The starting design was a 121-residue nanobody directed at an ArsR/SmtB family metalloregulatory transcription factor from Tissierellales, and modeling found no reliable position for it on that target. All structures and binding changes described here were computed, and none was checked by measurement.

Target sequence: MIEKDNIKTFKALSDNNRIKILYLLKEEKSTFKNIESNLELTQPTISHHIKILKEAGLIVEEKQGKYKCYSINKLQVELVGEYIQSLSK

Starting nanobody: QVQLVESGGGSVQAGGSLRLSCAASGVTGSLKAMGWFRQAPGKQREFVAAITVRDGSTYYADSVKGRFTITRDNAKNTMYLQMDSLKPEDTAVYYCNAPIQLDDTSYGEYWGQGTQVTVSS

Computed backbone of the complex, before any changes:
Amino acid sequence: MIEKDNIKTFKALSDNNRIKILYLLKEEKSTFKNIESNLELTQPTISHHIKILKEAGLIVEEKQGKYKCYSINKLQVELVGEYIQSLSK
Amino acid sequence: QVQLVESGGGSVQAGGSLRLSCAASGVTGSLKAMGWFRQAPGKQREFVAAITVRDGSTYYADSVKGRFTITRDNAKNTMYLQMDSLKPEDTAVYYCNAPIQLDDTSYGEYWGQGTQVTVSS
């Protein structure tokens, strides 16, 4: 995942709305509804973006009561950042 | 149920050493990497070090390079952080972290409860 999925991860980051989703999650977990309220997109489109981020390992999904919450996969983000930085060394 | 348990924290004087352990139990998915984060009072949690399972690649924050060494015992799902040449600014609660792949489309993120490291000048 981490090394072999770098292309998938970079493709997942190459979208303005997915970057917005990541910034919403940077400080705290968030529900689908809160993510939706911050984007001018249809629910199926937001669901598609979330799926791409999940499959790239950039966010994690956890159940909180009856709702699903999303948060940043901090270790995966750190490893991707270190990979990028290693290209300049 | 996945549990991450840290141990090895404590108090030392500047220039001293400590070795942290993180044992992962109850792993039912695929463990791909393990890492350490730390949080000092009044600061945000920051990355310290990570090791990947597949090839054992290691990664370090600039503030700890050359002083800290991360290793892993594959047979035990346990990682270690050897902390040498400790400085007062290394004082923090150290957290073990592991993203575990549950299936092709999802990860679970797991954290330990933290172990305190205190470095006196």
């Amino acid at each position: 995942m981490i090394e072999k999925d770098n292309i998938k991860t970079f493709k997942a980051l190459s979208d303005n709305n997915r970057i917005k989703i990541l910034y919403l999650l940077k400080e705290e977990k968030s529900t689908f509804k809160n993510i939706e309220s911050n984007l001018e997109l249809t629910q199926p489109t937001i669901s598609h973006h979330i799926k791409i981020l999940k499959e790239a390992g950039l966010i994690v999904e956890e159940k909180q009561g009856k709702y699903k919450c999303y948060s940043i996969n901090k270790l995966q983000v750190e490893l991707v950042g270190e990979y990028i930085q290693s290209l300049s060394k | 149920q996945v549990q991450l348990v840290e141990s090895g924290g404590g108090s030392v004087q500047a220039g001293g050493s400590l070795r942290l352990s993180c044992a992962a139990s109850g792993v039912t998915g695929s463990l791909k990497a393990m890492g350490w984060f730390r949080q000092a009072p009044g600061k945000q949690r920051e990355f310290v070090a990570a090791i990947t399972v597949r090839d054992g690649s290691t990664y370090y924050a600039d503030s700890v390079k050359g002083r800290f060494t991360i290793t892993r015992d594959n047979a035990k799902n346990t990682m270690y952080l050897q902390m040498d040449s400790l400085k007062p600014e290394d004082t923090a609660v150290y957290y073990c972290n592991a993203p575990i792949q549950l299936d092709d489309t999802s990860y679970g993120e797991y954290w330990g409860q933290g172990t305190q490291v205190t470095v006196s000048s």

Residues are numbered sequentially along each chain, not by an antibody scheme. Every substitution was made in the binder, and each design was built on and compared with the baseline, the best design up to that point.

Modeling suggested that, upon Ala50Lys + Asp55His + Gly108Met, the binder lost affinity for the target. The first two substitutions made CDR2 more positive, and the third put a side chain on a flexible CDR3 glycine. Neither version could be placed reliably, so no contact explained the loss.

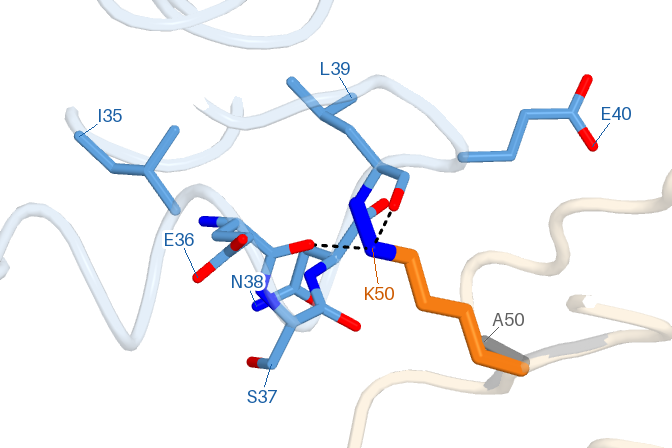
Ala50Lys with target residues Ile35 to Glu40, the old binder laid onto the new pose; in all close-ups the old side chain is gray, the new one orange and the target's residues blue. In every panel, a dashed line is a polar contact in that particular model; only those that persist from model to model count as bonds in the text.

The complex formed with the binder bearing Tyr59Asn + Thr105Asn + Tyr107Arg was likely looser than with the baseline. Two aromatic rings, one in CDR2 and one in CDR3, gave way to polar groups. That may have removed useful binding surface, but the position on the target remained uncertain.

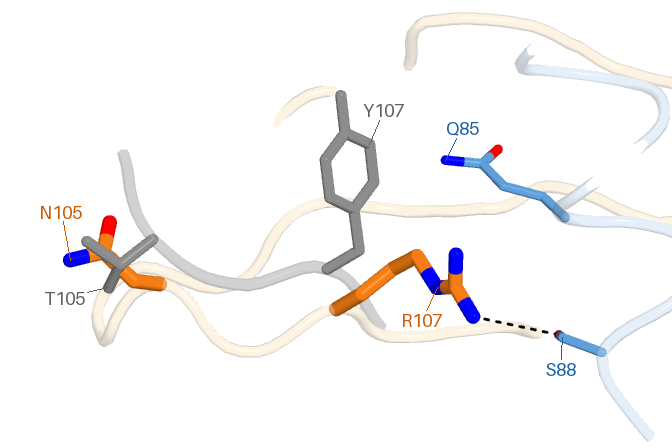
Tyr107Arg and Thr105Asn with target Gln85 and Ser88, the old binder laid onto the new pose.

The Gln101Asp variant's engagement with the target likely remained steady. A shorter, negatively charged side chain at this CDR3 position did not settle the binder on any site, and it was not kept.

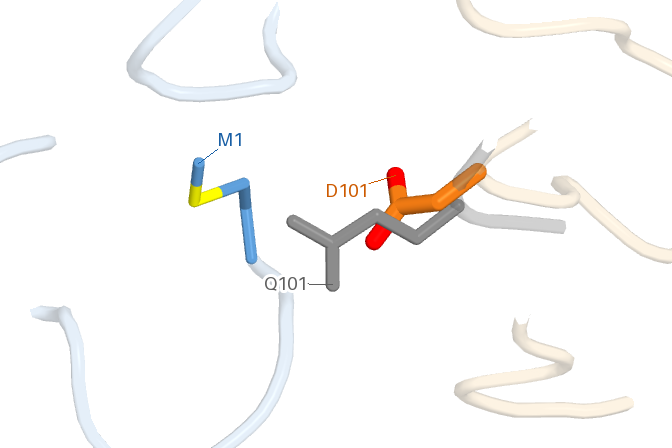
Gln101Asp with target Met1.

Carrying Gly35Phe + Arg54Lys + Tyr107Val, the binder was predicted to bind worse than the baseline. This added a large ring at the end of CDR1, preserved a positive charge in CDR2 and removed a ring from CDR3. With no dependable model of the complex, the cause could not be traced.

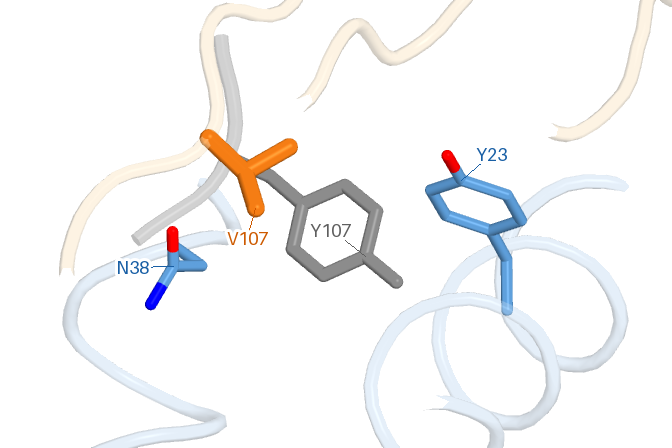
Tyr107Val with target Tyr23 and Asn38, the old binder laid onto the new pose.

Modeling suggested that, upon Pro99Leu + Thr105Ser + Glu109Asn, the binder gained affinity. A defined interface appeared, with all three CDR3 residues in it: Leu99 lay against target Gln76, Ser105 against target Glu55 and Asn109 against target Asn73. Removing a proline may have freed the loop, and removing a negative charge may have eased its approach, but the effects could not be separated. This design became the baseline.

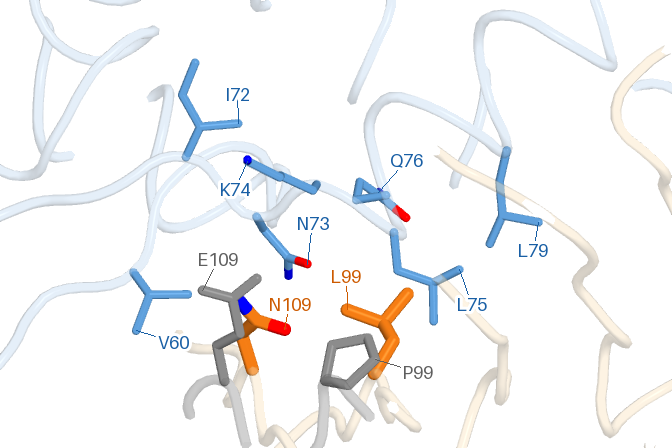
Glu109Asn and Pro99Leu with target Val60, Ile72 to Gln76 and Leu79.

The complex bearing Gly35Thr was likely much looser than the baseline complex. The binder's Gly35 had only grazed target Leu75, yet with threonine there the binder no longer held a defined position. The branched side chain probably filled space that the leucine needed.

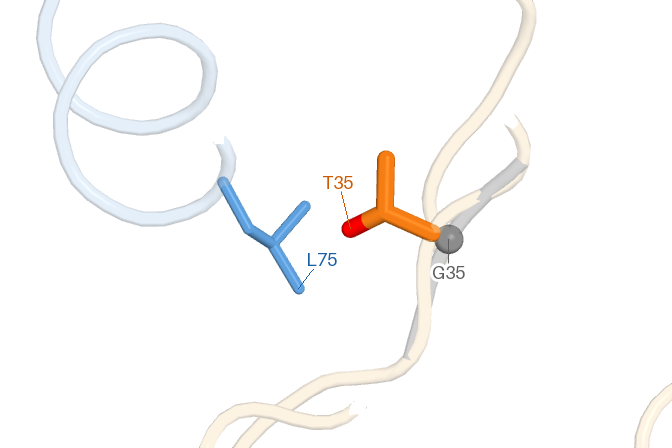
Gly35Thr with target Leu75, the variant laid onto the earlier design's pose.

The Tyr59Trp + Tyr107Phe + Asn109Asp variant's engagement likely held steady. Each new residue kept its predecessor's partners on the target: Leu79 and Glu82 for Trp59, Ala56 and Gly57 for Phe107, and Asn73 for Asp109. The binder's Arg54 also reached target Glu3. Swapping one ring for another, and an amide for a similarly shaped acid, apparently preserved the fit without improving it, and the baseline stood.

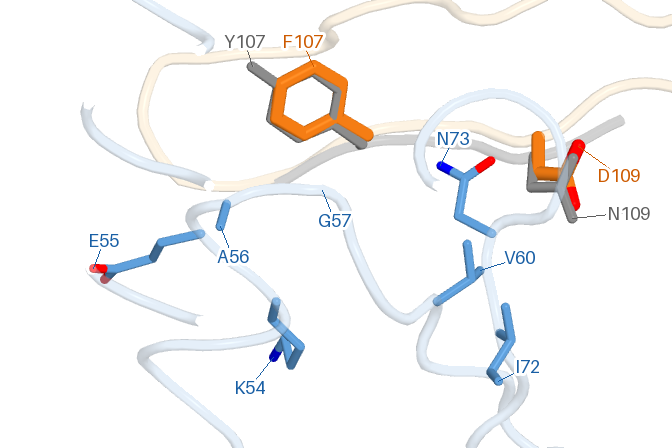
Tyr107Phe and Asn109Asp with target Lys54 to Gly57, Val60, Ile72 and Asn73.

Carrying Lys32Arg + Leu99Arg + Asn109Asp, the binder was expected to bind worse than the baseline. In CDR1, Lys32 had formed a salt bridge with target Asp5, while Leu99 and Asn109 had met target Gln76 and Asn73. The variant had no trustworthy placement. Since Asp109 had been tolerated in the previous combination, one or both bulky arginines seemed the likelier cause.

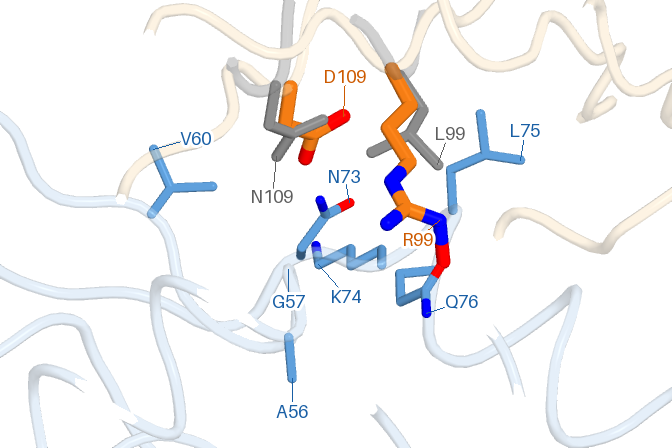
Leu99Arg and Asn109Asp with target Ala56, Gly57, Val60 and Asn73 to Gln76.

Modeling suggested that, upon Ser105Thr, the binder retained its affinity. Threonine rested against target Glu55 just as serine had, so the extra methyl group seemed to matter little. Because this restored the starting residue, it also pointed to positions 99 and 109 as the source of the earlier gain. Ser105 stayed.

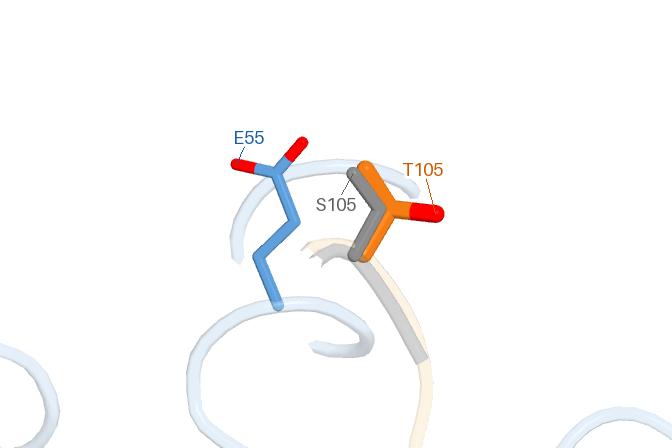
Ser105Thr with target Glu55.

The complex bearing Lys32Arg + Tyr59Thr was likely looser than with the baseline. Lys32 had paired with target Asp5 and Tyr59 had covered target Leu79 and Glu82, but the variant could not be located with confidence. Threonine is probably too short to span that helical surface as a ring does. However, Lys32Arg had now appeared in two weakened designs and could also have been responsible.

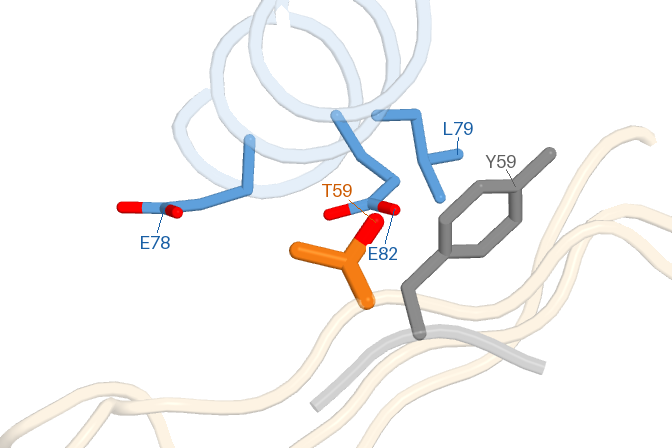
Tyr59Thr with target Glu78, Leu79 and Glu82.

The Gly35Glu + Tyr107Glu variant's engagement likely faded sharply. Gly35 had bordered target Leu75, Tyr107 had lain over target Ala56 and Gly57, and no clear binding position survived. Both substitutions brought a negative charge to nonpolar surface, and the one at 107 was also near target Glu55. Crowding at position 35 might have been enough by itself.

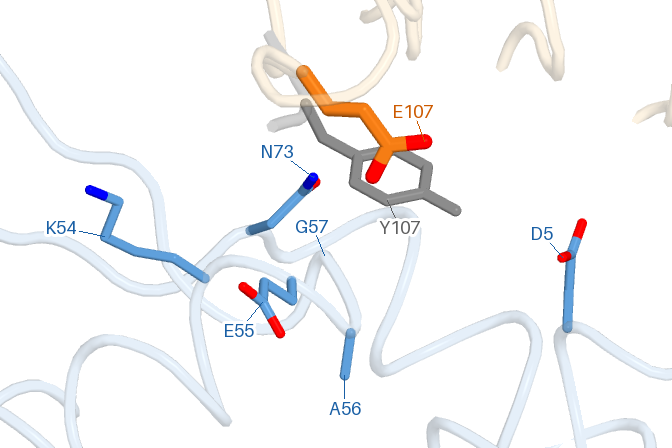
Tyr107Glu with target Asp5, Lys54 to Gly57 and Asn73, the variant laid onto the earlier design's pose.

Carrying Ala33Leu + Asn97Phe + Ala98Leu, the binder was predicted to bind far worse than the baseline. All three original residues had surrounded target Leu75, Asn97 closely and the alanines lightly, with Ala33 also brushing target Leu79. The enlarged version had no stable placement. Hydrophobic groups ordinarily suit a leucine, but together these probably overfilled the hollow that received it.

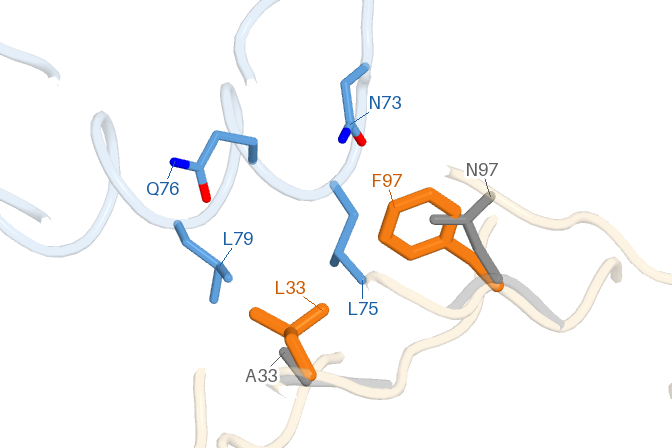
Ala33Leu and Asn97Phe with target Asn73, Leu75, Gln76 and Leu79, the variant laid onto the earlier design's pose.

Modeling suggested that, upon Gly35Ala + Arg54Met, the binder lost much of its affinity. The modeled position again became uncertain. The binder's Arg54 had made no consistent contact, whereas Gly35 sat beside target Leu75. Even one methyl group at 35 may therefore have been too much, although it was not tested alone.

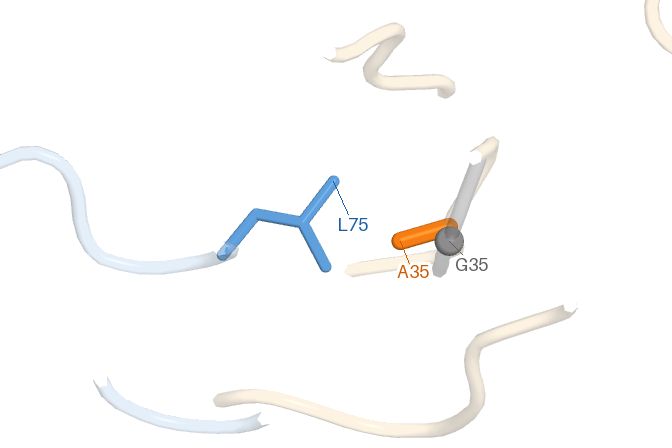
Gly35Ala with target Leu75.

The complex bearing Arg54Gly + Ser106Asn was likely tighter than with the baseline. The binder's position 54 had no lasting partner before or after. In CDR3, Ser106 had also lacked one, but the longer Asn106 just reached target Lys54, a suitable partner for an amide oxygen. So light a contact did not fully explain the gain, and glycine may have contributed by relaxing CDR2. Both substitutions entered the baseline.

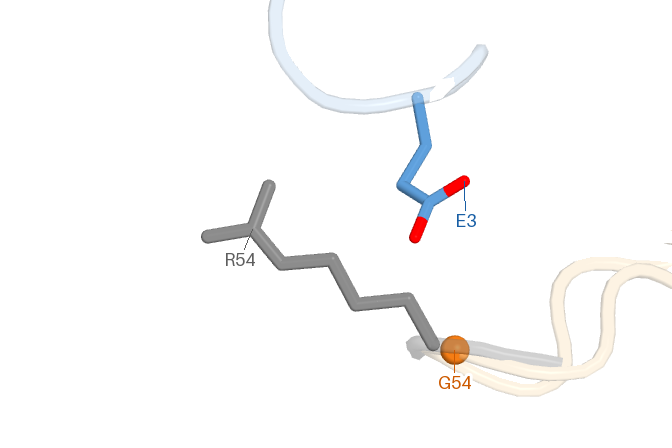
The binder's Arg54Gly with target Glu3.

The Thr52Val variant's engagement likely stayed level. Threonine and the similarly shaped valine both skimmed target Leu79 from CDR2. The contact was perhaps too marginal for replacing a hydroxyl with a methyl to matter, and Thr52 was retained.

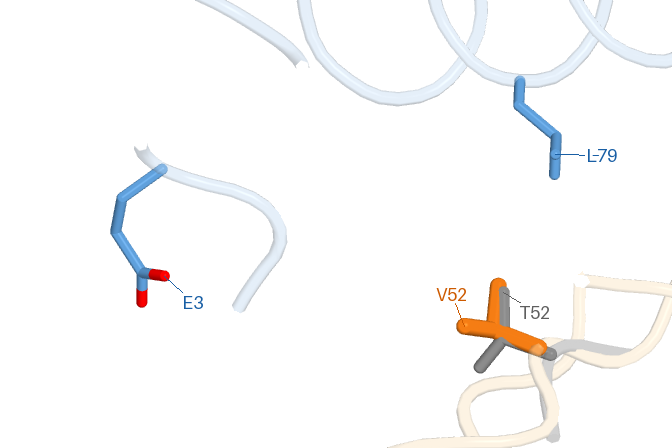
Thr52Val with target Glu3 and Leu79.

Carrying Gly35Ser, the binder was expected to bind far worse than the baseline. The slight contact with target Leu75 gave way to a complex with no well-defined arrangement. Serine alone thus behaved as threonine had, and every design that replaced this glycine had fared worse. The simplest inference was that any side chain there takes up room the interface needs.

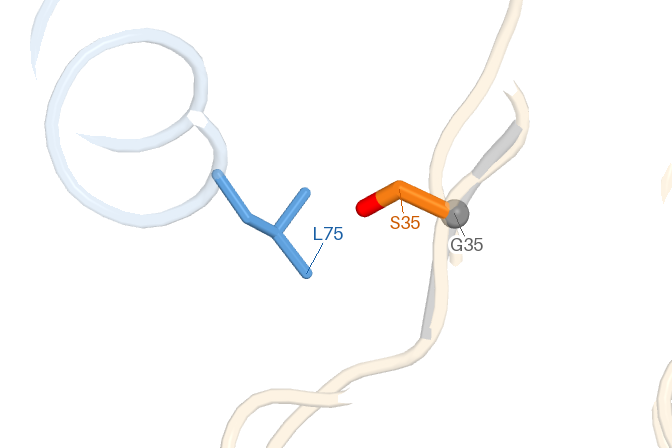
Gly35Ser with target Leu75, the variant laid onto the earlier design's pose.

Modeling suggested that, upon Leu99Ser, the binder gained substantial affinity. Leu99 had leaned on target Leu75 and Gln76, whereas Ser99 hydrogen-bonded to target Asn73. Other binder residues also closed in: framework Phe47 on target Glu82, Thr52 on target Leu79 and framework Trp111 on target Lys74. A small polar residue probably let the binder seat more deeply, which also fitted the poorer predictions for designs with proline or arginine here. This became the baseline.

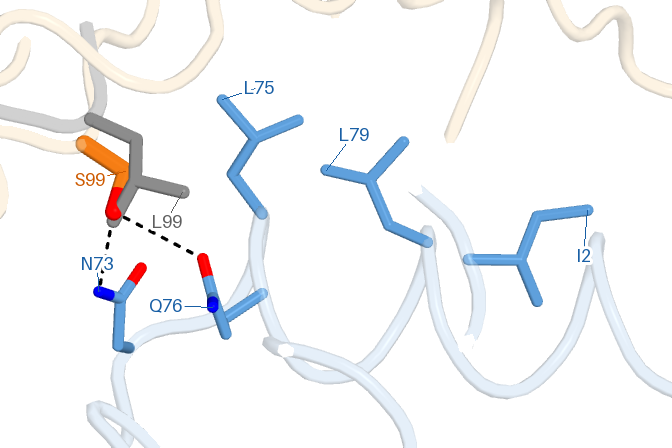
Leu99Ser with target Ile2, Asn73, Leu75, Gln76 and Leu79.

The complex bearing Asn109Leu was likely looser than with the baseline. Asn109 had both touched and hydrogen-bonded to target Asn73. Leucine kept the contact and added one with target Leu75, but it could not form the bond, and the binder's Trp111 came away from target Lys74. A short polar group apparently served better than added hydrophobic surface, so Asn109 stayed.

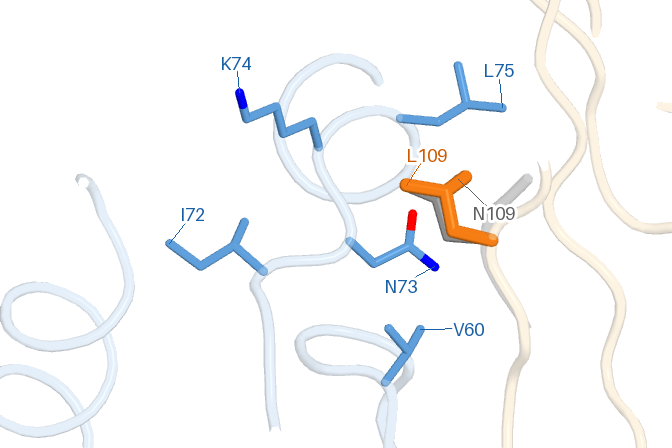
Asn109Leu with target Val60 and Ile72 to Leu75.

The Tyr107Gln variant's engagement likely faded. Both residues lay against target Gly57, so a change of partner did not explain the result. Glycine leaves the backbone exposed, and a flat ring probably covers it better than a flexible polar chain. That agreed with phenylalanine being tolerated while designs containing arginine, valine or glutamate here fared worse, though those all carried other substitutions. Tyr107 was kept.

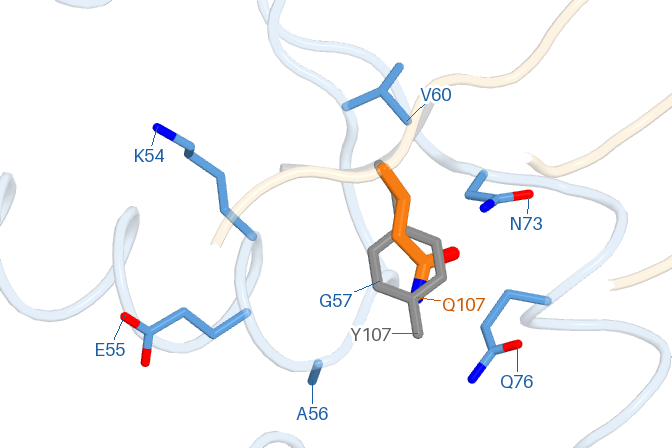
Tyr107Gln with target Lys54 to Gly57, Val60, Asn73 and Gln76.

The best design overall was the one completed by Leu99Ser, which differed from the start by Arg54Gly + Pro99Ser + Thr105Ser + Ser106Asn + Glu109Asn. It was predicted to bind far better than the starting nanobody, although its modeled interface was only moderately certain.

Final nanobody: QVQLVESGGGSVQAGGSLRLSCAASGVTGSLKAMGWFRQAPGKQREFVAAITVGDGSTYYADSVKGRFTITRDNAKNTMYLQMDSLKPEDTAVYYCNASIQLDDSNYGNYWGQGTQVTVSS

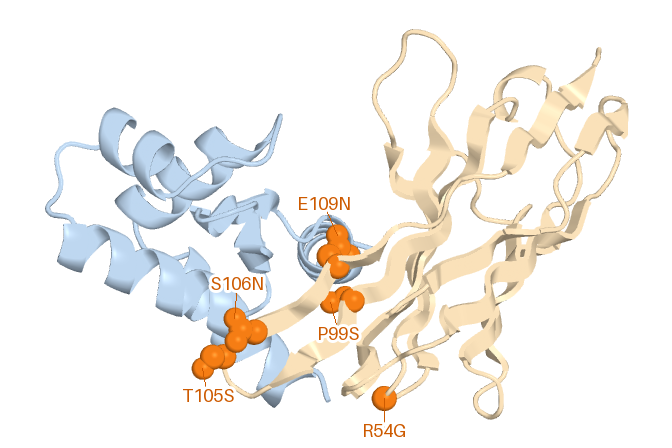
The whole final complex, with the target pale blue, the binder pale orange and the side chains that differ from the start as orange spheres.

The predictions favored a binder that made room for target Leu75 and gripped the helix around it. The binder's Ala33, Phe37 and Asn97 enclosed that leucine, and Gly35 tolerated none of the replacements tried. Along the helix, Phe37 also met target Lys74 and Glu78, Phe47 met Glu78 and Glu82, and Trp111 met Lys74, although these framework residues were never varied. Thr52 and Tyr59 covered target Leu79, with Tyr59 extending to Glu82.

At target Asn73, the predictions favored short polar side chains, with the binder's Ser99 and Asn109 each supplying a hydrogen bond. They also favored an aromatic ring at binder position 107 over target Gly57 and, less certainly, another at 59. The binder's Asn106 ended in a hydrogen bond with target Lys54, though its benefit was never separated from that of Arg54Gly. Serine and threonine served equally at binder position 105, as did threonine and valine at 52. The binder's Lys65 remained near the like-charged target Lys89, a possible repulsion that went untested. The predictions argued against any side chain at binder position 35, combined bulk at 33, 97 and 98, leucine in place of the hydrogen-bonding residues at 99 and 109, and loss of the ring at 107.